# Shaping a nanobody against a STAS/SEC14 domain

The target is a STAS/SEC14 domain-containing protein, or possibly one domain of it, from a Gemmatimonadaceae bacterium.

Target sequence: MAVEIEIRDDVLCVTLTGTITKVDMLRIGNTVSSIEGSMALAPPRISDFSASQRMEVGFEEMMALAEHRRRSNLANPVRSAMVVSNPLQRGMARMFQTLNDHPLVTIQIFDDREKALAWLREPRAE

The binder is a nanobody of 126 residues.

Starting design: QVQLVESGGGLVQAGGSLRLSCAASGNISSMYVIGWYRQTPGSQRELVATILIIRGSTAGNTNYVDSVKGRFTISGDNAKNTVYLQMSSLKPEDTAVYYCNLFLIRTRRGGENDYWGQGTQVTVSS

Co-folded model of the target and the binder:
């Protein structure tokens, strides 16, 4: 199993393990957008890459995922935490973060899942 | 365990219509994405249409690839755990093997969450 998606404690949890393919990335983008479209308020998201072993995706696939995300019609600001455990994962996460131009999505990268969850729970500064 | 039974493929003239069915059976969670991907020889699978199913809900969020919007309609029958793809105004470029996919959201203890059908051939003659 390469991808698991779950809603837990009002957080949309995406977990990536094993080898991640192009089809897996398409499924993530499609599933996240479908869930967000079914809710009155889009939840904060945690995407945990720390247990993934191989990524069979590159810049083109990451651009496609970012473009799919940009087409999202969000009603509210969304925090998106990415959890990584090695330099390759961090580099990929920074690439996606850099490609993100959705005005309502804020992406931060963490090496500790509990710190990521704590950030998602912080009150918004307005 | 989940099993998917596909039906409805075949040969049709350009401009014609087909309806694909995918019946799901087994231990299915309360939230899942089900739908259709297609593939031609030498290419990667592409998403065609999906619908988000939430048990106890009559409305499902749908998603379509741009090339089929306005021509294909995905719908679900929650009583039968079945989804349909109504394909109209078919073009020769719609020729492909169509695969039903069911992706479970919220797996309690891990296990298999991604199920594929065997595929059904759709051939659109000019």
């Amino acid at each position: 199993m390469a991808v698991e998606i779950e809603i837990r404690d009002d957080v949309l949890c995406v977990t990536l393990t094993g080898t991640i393919t192009k089809v897996d990335m398409l499924r993530i983008g499609n599933t996240v957008s479908s869930i967000e479209g079914s809710m009155a308020l889009a939840p904060p998201r945690i995407s945990d890459f720390s247990a993934s072993q191989r990524m069979e995706v590159g810049f083109e696939e990451m651009m496609a995922l970012a473009e799919h995300r940009r087409r999202s019609n969000l009603a509210n600001p969304v925090r998106s935490a990415m959890v990584v455990s090695n330099p390759l994962q961090r580099g990929m996460a920074r690439m996606f973060q850099t490609l993100n131009d959705h005005p309502l999505v804020t992406i931060q990268i963490f090496d500790d899942r509990e710190k990521a969850l704590a950030w998602l729970r912080e009150p918004r500064a307005e | 365990q989940v099993q998917l039974v596909e039906s409805g493929g075949g040969l049709v003239q350009a401009g014609g219509s087909l309806r694909l069915s995918c019946a799901a059976s087994g231990n299915i969670s309360s939230m899942y994405v089900i739908g259709w991907y297609r593939q031609t020889p030498g290419s990667q699978r592409e998403l065609v249409a999906t619908i988000l199913i939430i048990r106890g809900s009559t409305a499902g969020n749908t998603n379509y690839v741009d090339s089929v919007k306005g021509r294909f309609t995905i719908s679900g029958d929650n009583a039968k755990n079945t989804v349909y793809l109504q394909m109209s105004s078919l073009k020769p470029e719609d020729t492909a093997v169509y695969y039903c996919n069911l992706f479970l959201i919220r797996t309690r203890r891990g296990g298999e969450n991604d199920y594929w059908g065997q595929g059904t051939q759709v051939t659109v003659s000019s």

The site combines the target's N-terminal strand, V3 to I7, with a helical stretch from V23 to S38. Numbering runs sequentially along each chain, without antibody conventions. Every structure here is computed, and every outcome is a prediction from a modelled interface, not a measurement.

Each variant is compared with the parent, the best design so far. Swaps are always in the binder.

## I54->Y/R106->K

Q: Does I54->Y/R106->K reduce the binder's predicted affinity?

A: Yes, predicted affinity decreases. In CDR3, K106 keeps the arginine's backbone hydrogen bond with target I5 and adds a salt bridge to E4. In CDR2, Y54 gives up a faint contact with target S38, while binder N63 shifts its hydrogen bond from target N30 to S34. These contacts do not clearly explain the decline. The starting design remains the parent.

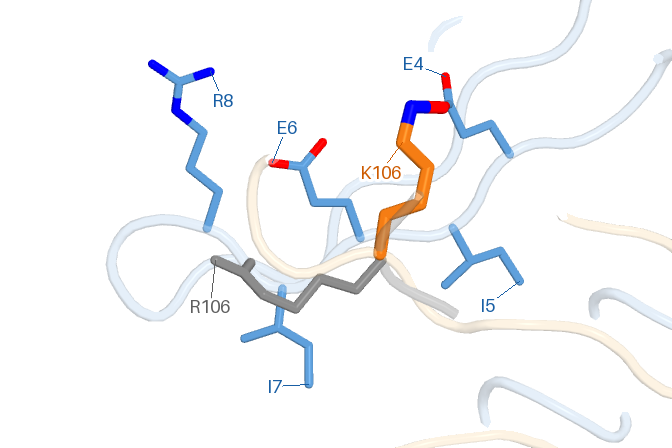
R106->K beside target E4 to R8, with the old side chain gray, the new one orange and target residues blue. Here and below, any dashes link polar atoms that lie close in one sampled model; some don't hold up in repeat predictions, and the text doesn't count them.

## V33->D/F103->L

Q: Does V33->D/F103->L affect how the binder binds?

A: It seems to: predicted binding improves. In CDR1, V33 only rests against target T31, whereas D33 hydrogen bonds to T31 and engages R27 through a salt bridge and a backbone hydrogen bond. In CDR3, the smaller L103 keeps target V3 and R27 but loses I5. Framework Y37 and L47 also reach target R27. Giving that arginine an acidic partner plausibly helps, though neither swap is isolated. This becomes the parent.

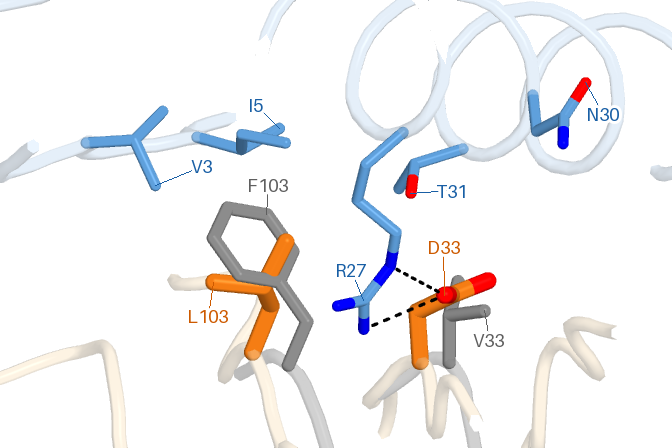
V33->D/F103->L with target V3, I5, R27, N30 and T31.

## I105->L/R106->Q/N113->L

Q: How would binding shift with I105->L/R106->Q/N113->L?

A: It is predicted to weaken greatly, with no reliable placement on the target. In the parent's CDR3, I105 nestles among target I5, I7 and I35, R106 pairs its backbone with I5 and I7, and N113 touches E4. Changing all three may unseat the loop from the strand. The parent stays.

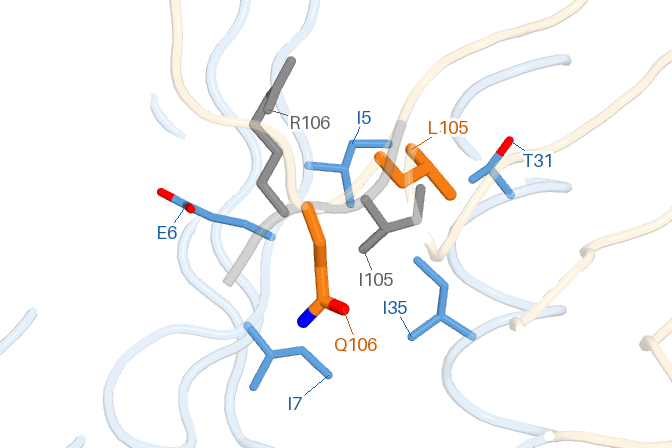
I105->L/R106->Q with target I5, E6, I7, T31 and I35.

## T50->R/R109->Y

Q: What's the verdict on T50->R/R109->Y?

A: Very unfavourable, with much weaker predicted binding. In CDR2, T50 only grazes target R27 and N30, while R50 hydrogen bonds to N30 and S34. In CDR3, Y109 removes a positive charge near target R8 but keeps little contact. Crucially, binder D33 and Y37 lose their bonds to R27. A second arginine nearby may disrupt that network, so we keep the parent.

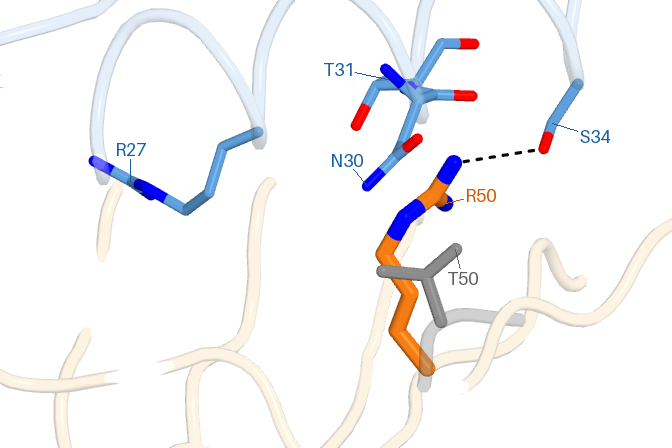
T50->R with target R27, N30, T31 and S34.

## N101->D/L103->I

Q: Is N101->D/L103->I tolerated without loss of predicted affinity?

A: Yes, predicted affinity is about unchanged. At the base of CDR3, D101 trades the asparagine's hydrogen bonds to target R27 for a salt bridge. I103 retains target V3 and R27 and adds I5, while binder M31 loses target I7. Gains and losses may cancel, and neither swap is kept.

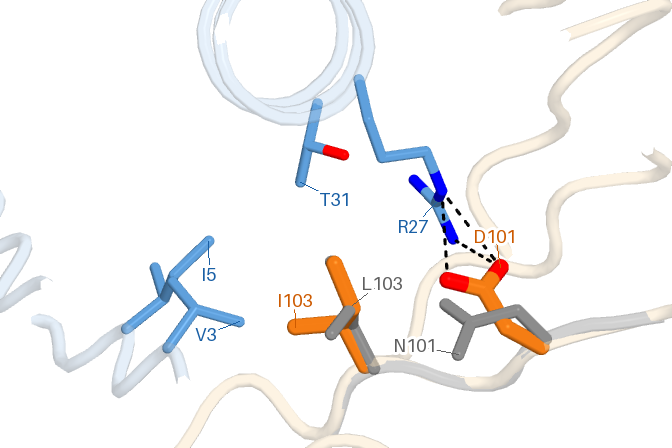
N101->D/L103->I with target V3, I5, R27 and T31.

## L103->F/G111->P

Q: How would you characterise the effect of L103->F/G111->P?

A: Predicted binding suffers badly, and the complex no longer settles convincingly. In the parent, L103 lies against target V3 and R27, and G111 brushes E4. The starting design accommodates F103, so the ring alone is an incomplete explanation. It may fit poorly alongside D33, or proline may forbid a bend that CDR3 needs. The parent stands.

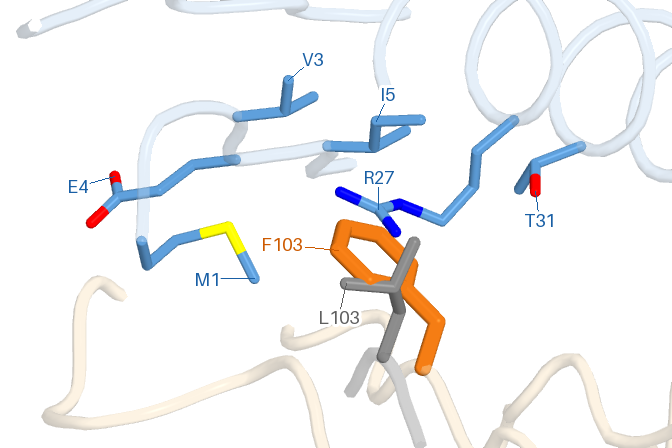
L103->F with target V3, I5, R27 and T31.

## I105->P/R108->L/R109->G

Q: Does I105->P/R108->L/R109->G reduce predicted affinity?

A: Yes, sharply, and the binder's position becomes uncertain. The parent's R108 skims target E6, R109 lies against R8, and I105 meets the hydrophobic patch of I5, I7 and I35. Proline at 105 would offer less reach and could distort the neighbouring backbone pairing, though the other swaps may contribute. None is kept.

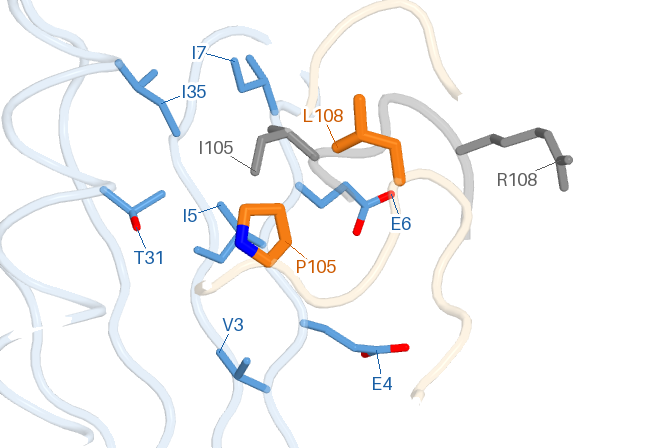
I105->P/R108->L laid onto the parent's pose, with target I5, E6, I7 and I35.

## L103->Q/R108->K/G110->E

Q: Does L103->Q/R108->K/G110->E affect binding?

A: It seems to: predicted binding weakens. Q103 replaces leucine's packing against target V3 and R27 with a hydrogen bond to the V3 backbone. Neither K108 nor E110 holds a contact, and binder R106 loses its backbone bond with target I5. Position 103 probably prefers a nonpolar side chain. The parent stays.

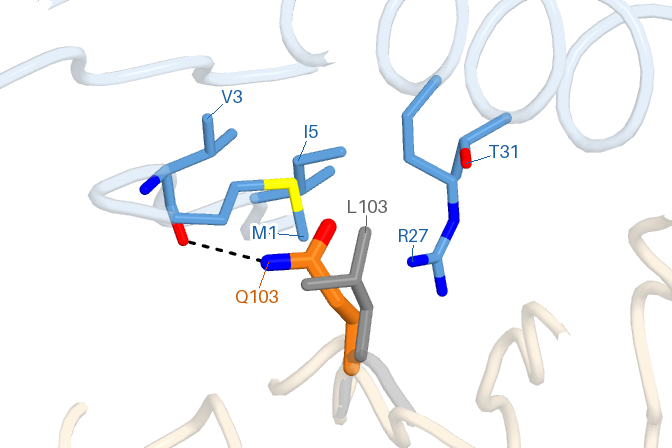
L103->Q with target M1, V3, I5, R27 and T31.

## I28->L/R109->P/E112->K

Q: How would binding shift with I28->L/R109->P/E112->K?

A: It is predicted to strengthen. P109 keeps contact with target R8 without setting one positive charge beside another. Positions 28 and 112 make no lasting contact before or after, and binder N113 loses target E4. Less repulsion and a stiffer CDR3 are plausible reasons, but the credit belongs to the set. This is the new parent.

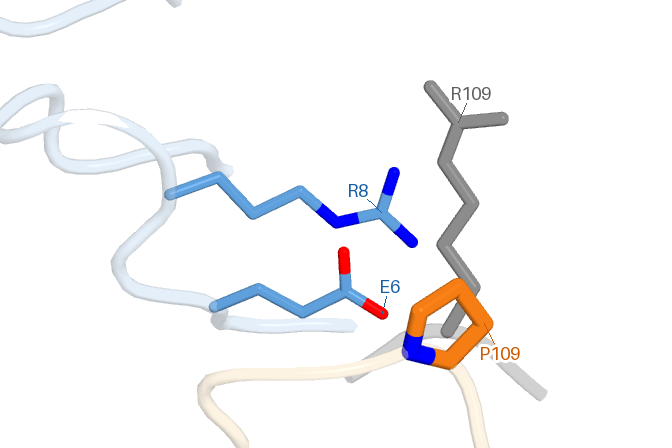
R109->P with target E6 and R8.

## L52->I/I105->Q/R106->K

Q: What's the verdict on L52->I/I105->Q/R106->K?

A: Strongly unfavourable for predicted binding, with no trustworthy arrangement of the pair. In the parent, CDR2's L52 rests on target S34 and I35, I105 also meets I35, and R106 bonds to the I7 backbone. Lysine preserves backbone pairing in the earlier K106 variant, so suspicion falls more on polar Q105 or reshaped I52. We keep the parent.

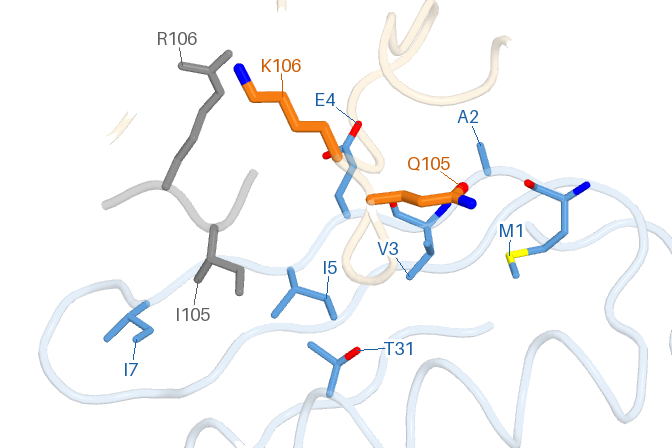
I105->Q/R106->K laid onto the parent's pose, with target E4, I5, I7 and T31.

## I54->V/T107->K/D114->S

Q: Is I54->V/T107->K/D114->S tolerated without loss of predicted affinity?

A: Yes, predicted affinity holds about steady. V54 and S114 lose marginal contacts with target S38 and M1 respectively. K107, like the threonine, only skirts target I7 and R8. These peripheral positions seem to contribute little, and the parent is unchanged.

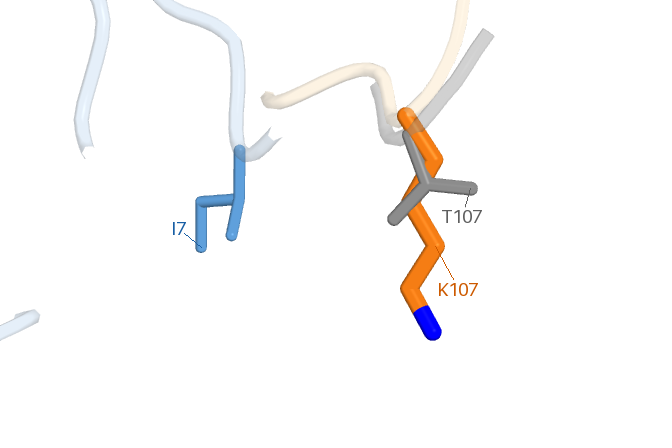
T107->K with target I7.

## G35->D/R108->W

Q: How would you characterise the effect of G35->D/R108->W?

A: Predicted binding suffers severely, leaving no dependable docking. The parent's G35, in CDR1, lies just within reach of target R27, while R108 has no stable contact. An acid near R27 sounds attractive, but glycine may be leaving room that the arginine needs. Tryptophan could also disturb CDR3. Both swaps are dropped.

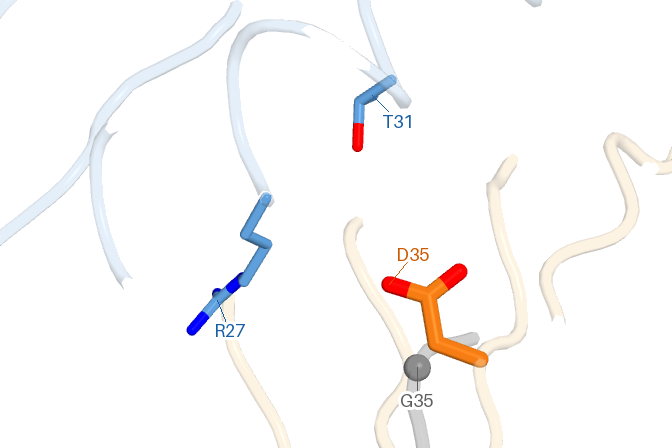
G35->D with target R27 and T31.

## L52->W/L103->F/D114->F

Q: Does L52->W/L103->F/D114->F reduce predicted affinity?

A: Yes, by a wide margin, and no credible complex emerges. Aromatic rings replace L52 against target S34 and I35, L103 against V3 and R27, and D114 at the fringe near M1. Crowding at the helix is a reasonable guess, though no single ring can be blamed. The parent stays.

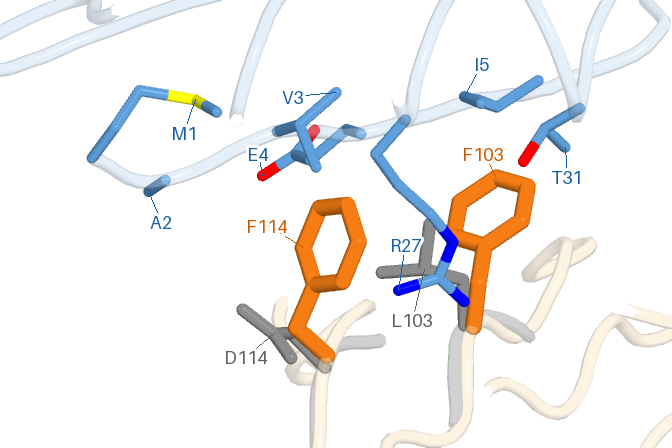
L103->F/D114->F laid onto the parent's pose, with target M1, V3, I5 and R27.

## S29->P/L104->V

Q: Does S29->P/L104->V affect binding?

A: It seems to: predicted binding improves. Position 29 in CDR1 stays clear of the target, and V104 only grazes target I5, as leucine does. The gains appear nearby: binder L103 reaches target M1 and I5, and N101 makes a backbone hydrogen bond to R27. The effect is probably indirect, through loop shape. Both swaps carry forward.

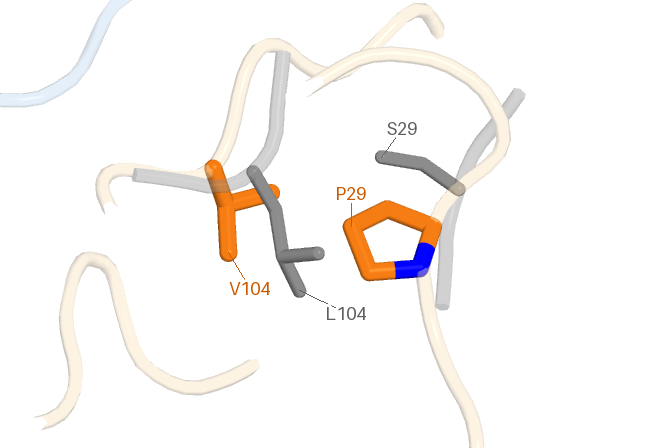
S29->P/L104->V, with no target residue close enough to draw.

## D33->Y/L52->F/N101->Y

Q: How would binding shift with D33->Y/L52->F/N101->Y?

A: It is predicted to weaken drastically, and the binder finds no clear seat. In the parent, D33 and N101 both bond to target R27, and L52 covers S34 and I35. The rings remove D33's charge and add bulk along the helix, probably dismantling the polar network. The parent stays.

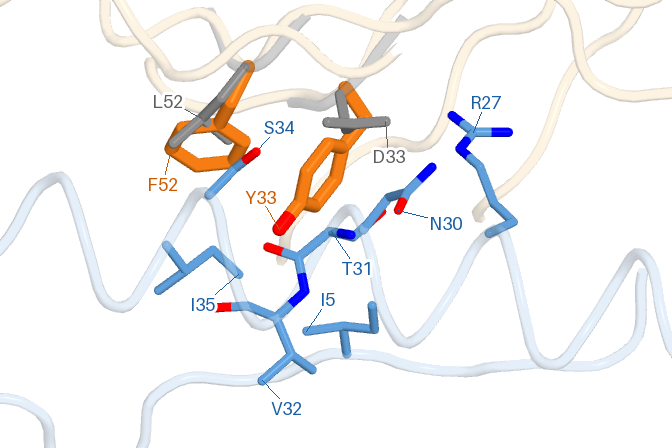
D33->Y/L52->F laid onto the parent's pose, with target R27, T31, S34 and I35.

## What this target wants

The best design carries I28->L/S29->P/V33->D/F103->L/L104->V/R109->P/E112->K. Its predicted binding is far better than the starting design's, and its interface is modelled with confidence.

Final design: QVQLVESGGGLVQAGGSLRLSCAASGNLPSMYDIGWYRQTPGSQRELVATILIIRGSTAGNTNYVDSVKGRFTISGDNAKNTVYLQMSSLKPEDTAVYYCNLLVIRTRPGGKNDYWGQGTQVTVSS

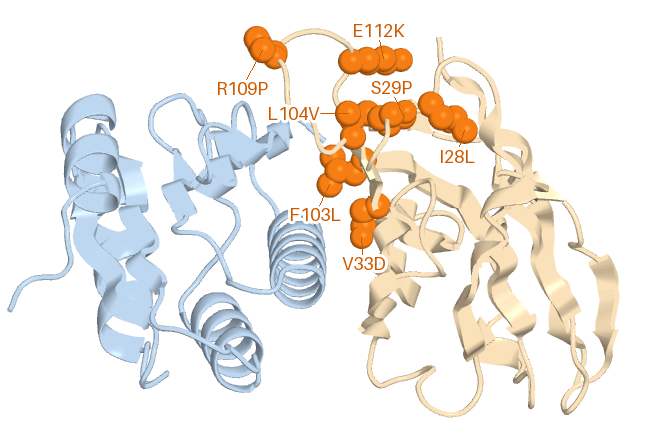
The final complex, with the target pale blue, the binder pale orange and side chains that differ from the start as orange spheres.

On the helix, the predictions favour surrounding target R27 with an acid at binder position 33, hydrogen-bonding Y37, and asparagine or aspartate at 101. Binder L47 and L52 supply nonpolar packing, while N61 and N63 hydrogen bond along target N30 and S34.

On the strand, they favour leucine or isoleucine at binder 103, isoleucine at 105 against target I5, I7 and I35, and backbone pairing through R106. Proline at 109 appears to suit the approach to target R8.

Since the swaps come in groups, the cautions are inferences. The predictions discourage replacing I105, a polar residue at 103, added bulk at 35, 50 or 52, and any new contact that costs the bonds to target R27.